The starting design is an antibody Fv modelled against the flagellar assembly factor FliW from Brevibacillus. Its heavy chain sits along a stretch of loop and short helix, while its light chain reaches a neighbouring strand.

Target: MTEPVDRLKPLKVFFEEGLPGFHEYHFFQLQQPEPGSPYFVLTSLDNPSIELGAIDPFHFFPSYEFTLSEYDKDRMRIGEESSIIIVNIVTLHPDGLVTVNLKAPVVINLENRMAKQIILNEEKYPIRQPLFTVQSKVAQE

Starting design: VH: QVQLVQSGAEMKKPGASVKVSCKASGYTSTNLVIHWVRQAPGQGLEWMGWINVNRGRTNYAQKFQDWVTMTRDTSINTAYMELRLRSDDTAVYYCARLEDDGGIIRVPDWGQGTLVTVSS VL: DIQMTQSPSFLSASVGDRVTITCRASQGILTFLAWYQQKPGKAPKLLIYAADKLHRGVPSRFGGSGSGTEFTLTISSLQPEDFATYYCQQLAGGRATFGPGTKVEIK

Every structure and effect on binding here is a computed estimate, with nothing measured. Numbering is sequential along each chain, and binder residues are marked heavy or light.

Heavy T30 and N31 hydrogen-bond to target E65. Heavy V33, W50 and N52 gather around target P62, heavy R55 and R57 lie against target F58, and heavy I105 meets target F61. Light L30 rests on target L97, P130, L131 and F132. Each variant is built on and compared with the incumbent, the best design so far.

How would heavy D100A with heavy G103T change the interaction, given that both original residues graze target F61? It is predicted to weaken greatly, and the starting design stays. No reliable pose emerges, so the contacts cannot explain the loss.

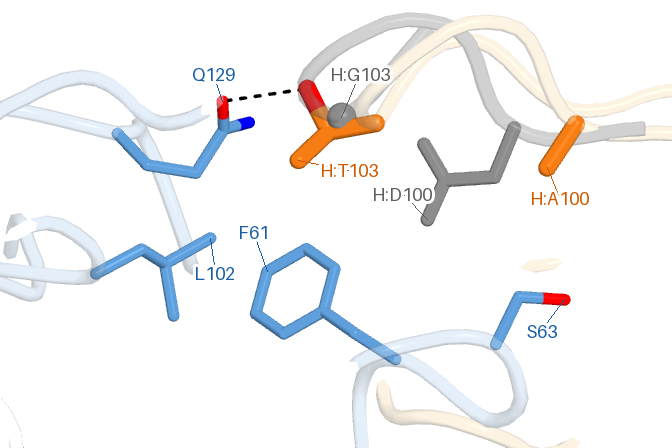
Heavy D100A and G103T near target F61, S63 and Q129, with old side chains gray, new ones orange and target residues blue. These views use one predicted model apiece and draw its polar contacts as dashes; only those that persist from model to model count as bonds in the text.

Does heavy R57V, replacing an arginine that forms a salt bridge with target D56 and touches F58, favour binding or disfavour it? The prediction disfavours it. Valine keeps no lasting contact, probably because it has neither the reach nor the charge to pair with the aspartate.

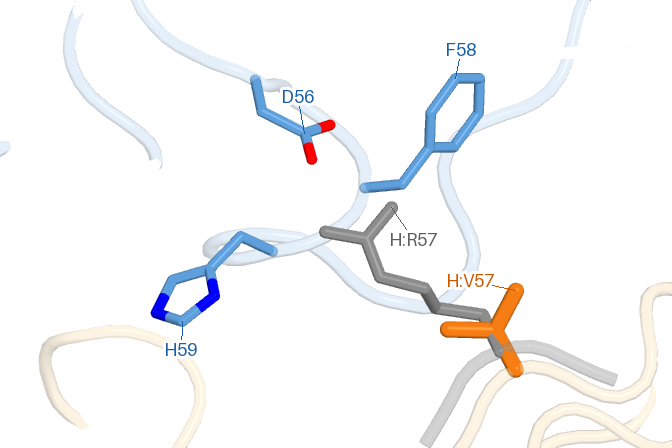
Heavy R57V with target D56, F58 and H59.

Heavy T30 hydrogen-bonds to target E65, and heavy G103 skims F61 and Q129. Would heavy T30A with G103S raise affinity? No, predicted affinity falls sharply. Alanine cannot supply the hydroxyl, but without a trustworthy pose neither mutation can be singled out.

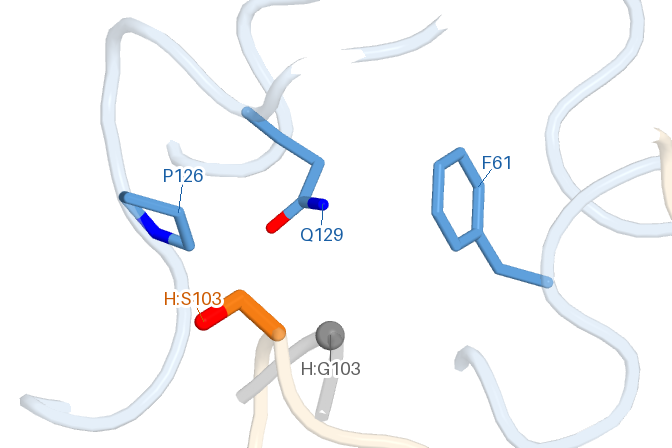
Heavy G103S with target F61, P126 and Q129.

What is the binding outcome of heavy R55G with L98R, where the old arginine lies on target F58 and the leucine brushes P62 and S63? Predicted binding is impaired. The new arginine meets target P62 and nearby contacts form, but glycine leaves F58. Losing that cover on the aromatic ring may outweigh the gains, though neither mutation is tried alone.

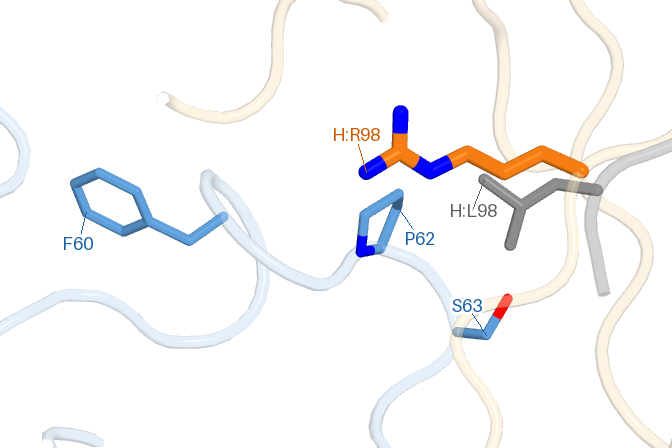
Heavy L98R with target F60, P62 and S63.

Does heavy G103T alone, at the glycine beside target F61 and Q129, weaken or strengthen the grip? It weakens the modelled grip. Threonine touches target P126 and hydrogen-bonds to Q129, yet heavy V33 loses target S63. A side chain here may displace the loop, which would also fit both earlier replacements of this glycine.

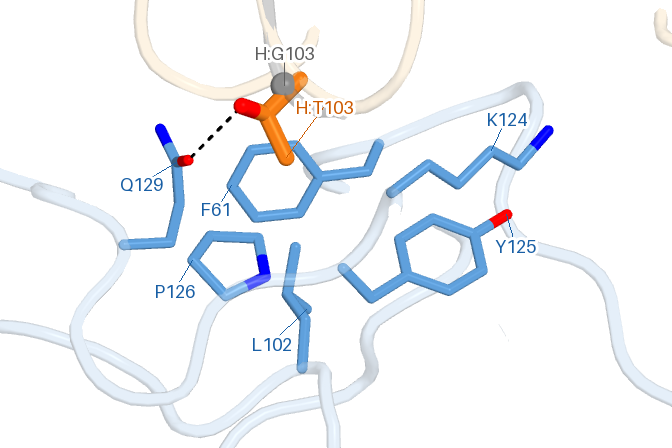
Heavy G103T with target F61, P126 and Q129.

Light F32 makes only glancing contact with target Q129, P130 and L131. Is light F32Y harmful or helpful? Helpful, by prediction, and this variant becomes the incumbent. Tyrosine hydrogen-bonds to target Q129 and the backbone of P130, while heavy R55 gains a bond to the backbone of target Y64. The added hydroxyl seems to find polar partners that phenylalanine cannot use.

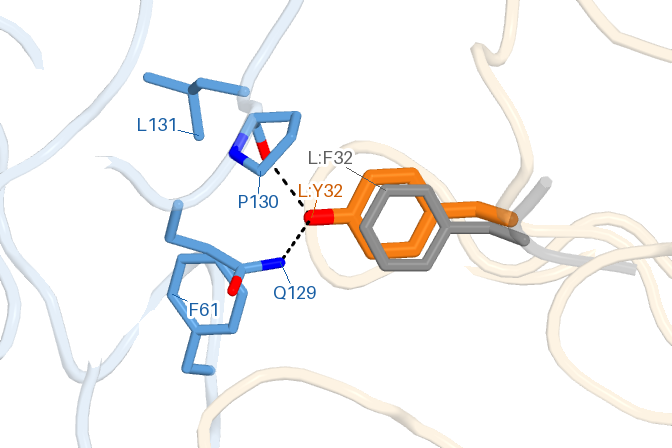
Light F32Y with target Q129, P130 and L131.

How would heavy N52E, replacing an asparagine bonded to the backbone of target P62, change the interaction? It likely would not change predicted binding, so the incumbent stays. Glutamate only grazes P62, but heavy N31 and D100 gain contacts with target S63, perhaps making up for the lost bond.

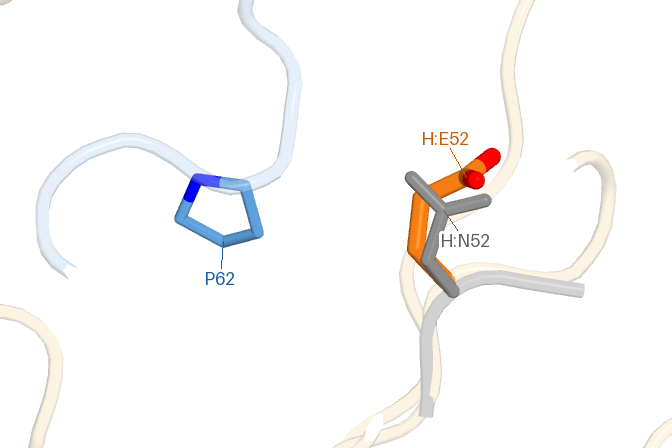
Heavy N52E with target P62.

Heavy R57 pairs with target D56, and light G94 lies at the edge of target H59 and F60. Does heavy R57N with light G94S favour binding or disfavour it? The prediction strongly disfavours it. Serine hydrogen-bonds to target H59, but the salt bridge disappears. That loss probably matters, as with valine, although the serine may add a cost of its own.

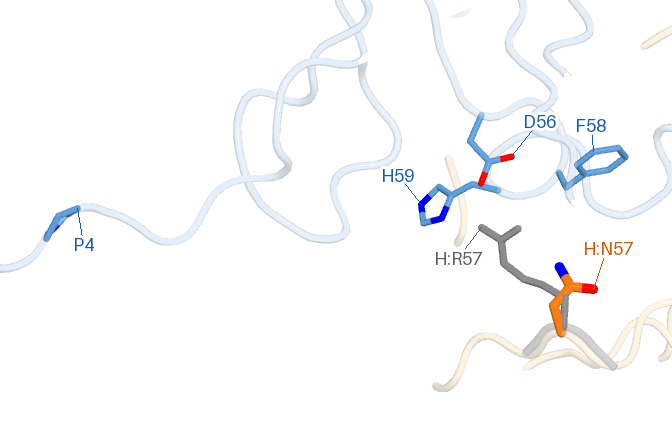
Heavy R57N with target D56, F58 and H59.

Would heavy I105Q with light G93L raise affinity, where the isoleucine rests on target F61 and the glycine scarcely reaches H59 and F60? Yes, predicted affinity improves, and both mutations are carried forward. Glutamine hydrogen-bonds to the backbone of target F60, and leucine nestles against F60, L131 and F132. Filling this hydrophobic patch is a plausible gain, though the pair shares the credit.

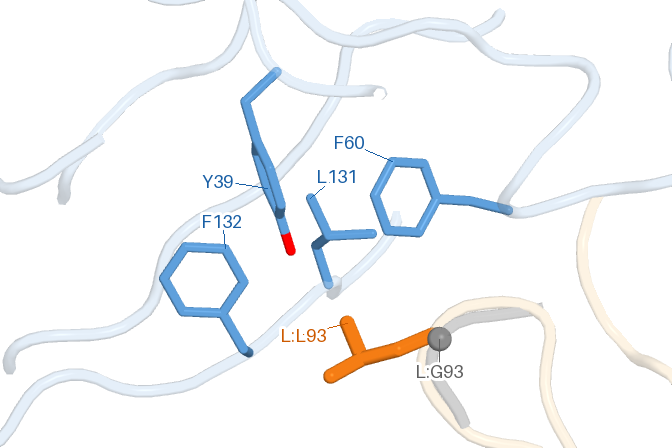
Light G93L with target F60, L131 and F132.

What is the outcome of heavy Q105I with V107L, replacing that backbone-bonded glutamine and a valine with no lasting target contact? Predicted binding is essentially unchanged, and neither is kept. Neither new residue holds on to the target, while heavy D100 gains a bond to target S63. The glutamine thus looks dispensable, suggesting that light L93 supplied much of the preceding gain.

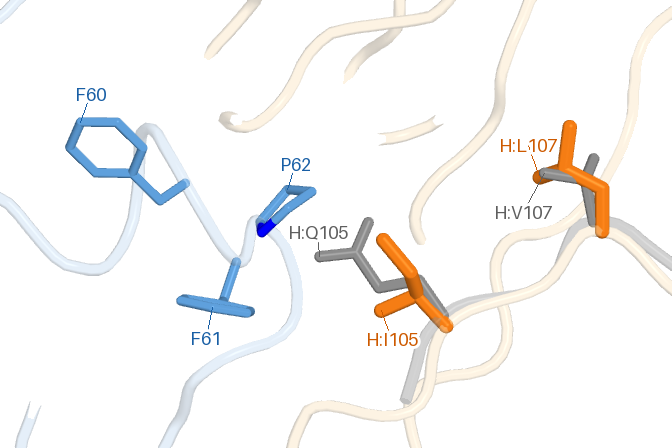
Heavy Q105I and V107L with target F60, F61 and P62.

Heavy D100 skims target F61, S63 and K124, while light L30 covers target L97 and P130 to F132. Do heavy D100N and light L30S weaken or strengthen the grip? They greatly weaken the modelled grip. Asparagine bonds to target S63, but serine retains only a faint touch on P130. Uncovering the hydrophobic patch is a likely cause, though losing the aspartate could also matter.

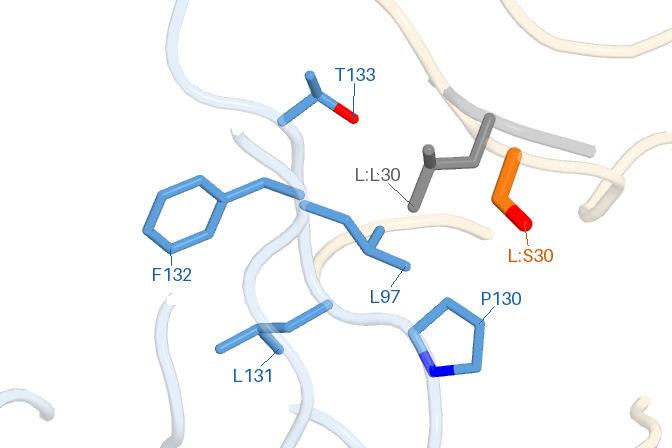
Light L30S with target L97, P130, L131 and F132.

Is heavy G56R, at a glycine with no persistent target contact, harmful or helpful? Neither, apparently, in the prediction, and it is not kept. Arginine also finds no partner, so its charge probably has little to act on.

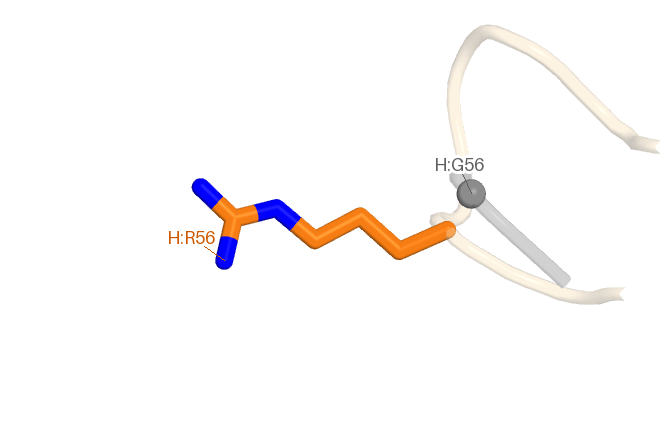
Heavy G56R, with no target residue close enough to be drawn.

How would heavy N52L, at the asparagine bonded to the backbone of target P62, change the interaction? It is predicted to weaken it. Leucine only brushes P62, heavy N31 trades its bond to target E65 for one to the Y64 backbone, and heavy R55 leaves target F58. Since glutamate loses the same P62 bond harmlessly, the trouble may be a branched, nonpolar side chain unsettling its neighbours.

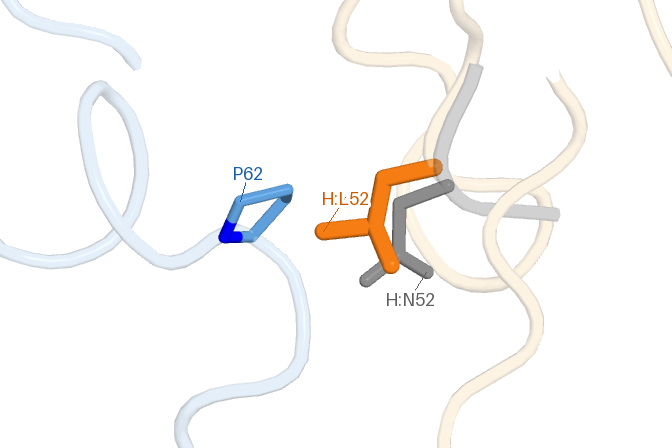
Heavy N52L with target P62.

Heavy L98 now leans on target P62, and light R95 has no regular target contact. Does heavy L98N with light R95T favour binding or disfavour it? The prediction favours it, and both join the incumbent. Asparagine hydrogen-bonds to target S63, threonine stays clear of the target, and light Y32 settles against target P130. A compact polar group plausibly suits the serine, but an indirect contribution from light T95 cannot be excluded.

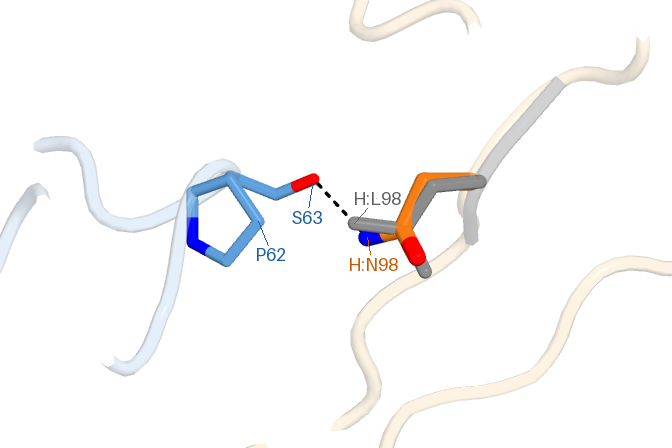
Heavy L98N with target P62 and S63.

Would heavy V33L, enlarging the valine that sits against target P62 and S63, raise affinity? No, predicted affinity drops steeply. Leucine keeps only P62, and the bonds from heavy N31, G103 and Q105 to target E65, Q129 and F60, respectively, vanish. The extra bulk probably wedges the surfaces apart.

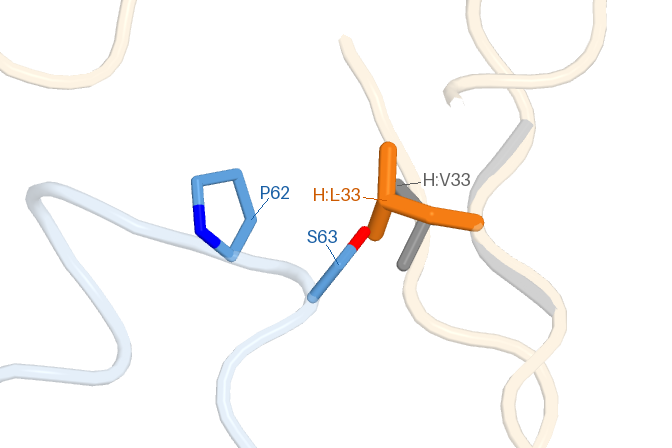
Heavy V33L with target P62 and S63.

What is the outcome of heavy N31D with light G94A, where the asparagine bonds to target E65 and the S63 backbone, and the glycine grazes H59 and F60? Predicted binding is severely impaired. Aspartate makes a backbone-mediated bond to target E65 but brings negative charge close to it, so repulsion is likely. Alanine meets target H59 while light L93 loses L131, so it may share the blame.

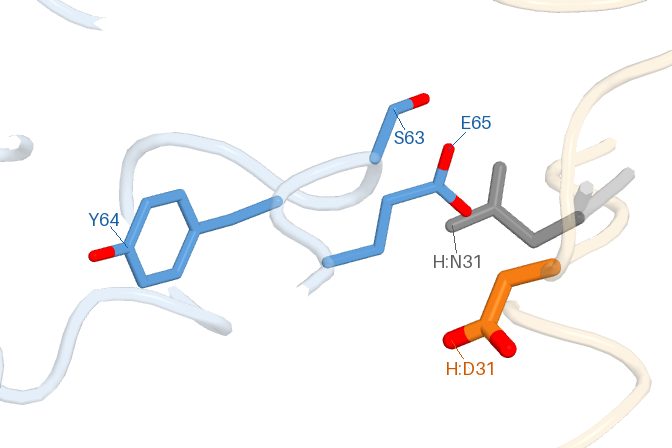
Heavy N31D with target S63, Y64 and E65.

Heavy N59 just reaches target H59, and light Y32 bonds to target Q129 and P130. Do heavy N59M and light Y32F weaken or strengthen the grip? The modelled grip is essentially unchanged, and the incumbent stays. Methionine lies against target H59, while phenylalanine keeps contact with P130 but loses the hydrogen bonds. The methionine may offset that loss, or the hydroxyl may matter less by now.

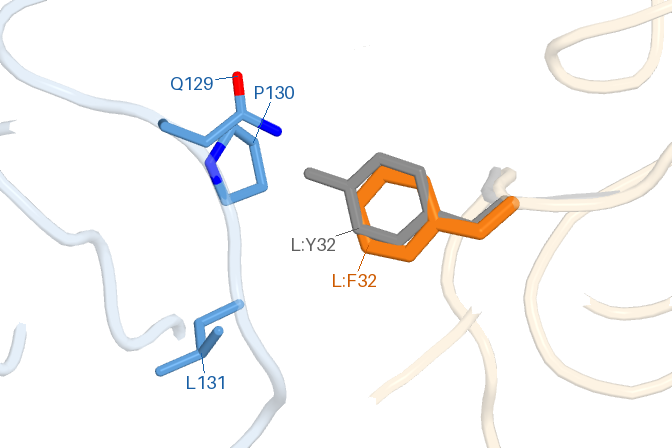
Light Y32F with target Q129, P130 and L131.

The best design overall carries heavy L98N and I105Q with light F32Y, G93L and R95T. It is predicted to bind far better than the start, with a confidently modelled interface.

Final design: VH: QVQLVQSGAEMKKPGASVKVSCKASGYTSTNLVIHWVRQAPGQGLEWMGWINVNRGRTNYAQKFQDWVTMTRDTSINTAYMELRLRSDDTAVYYCARNEDDGGIQRVPDWGQGTLVTVSS VL: DIQMTQSPSFLSASVGDRVTITCRASQGILTYLAWYQQKPGKAPKLLIYAADKLHRGVPSRFGGSGSGTEFTLTISSLQPEDFATYYCQQLALGTATFGPGTKVEIK

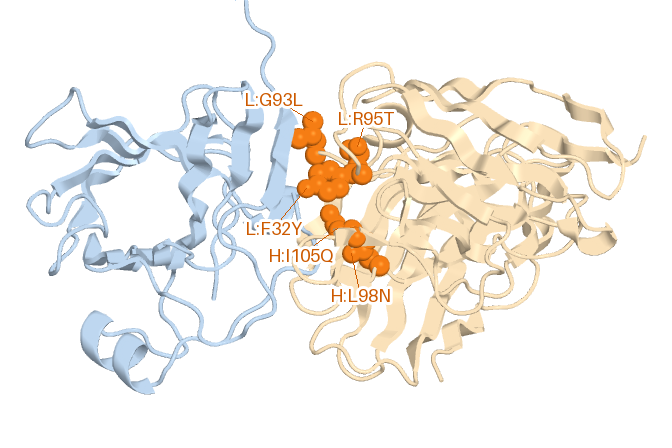
The final complex, with the target pale blue, the binder pale orange and side chains that differ from the start as orange spheres.

Against this target, the predictions favour hydrophobic cover for F60, P130, L131 and F132, supplied by leucines at light 30 and 93, with tyrosine at light 32 reaching target Q129 and the P130 backbone. Along target P62 to E65 they favour a close fit: valine at heavy 33, neutral hydrogen-bonding asparagines at heavy 31 and 98, and a polar residue at heavy 52. Arginine at heavy 57 answers target D56, and arginine at heavy 55 covers target F58. Heavy 56 and 105 appear more tolerant.

The predictions argue against extra bulk at heavy 33, a side chain at heavy 103, leucine at heavy 52 and loss of the salt bridge. With less certainty, because the mutations come in pairs, they also discourage negative charge beside target E65, a small polar residue at light 30, and replacing heavy T30, heavy D100 or light G94. A new hydrogen bond does not ensure better predicted binding when established contacts are lost along the way.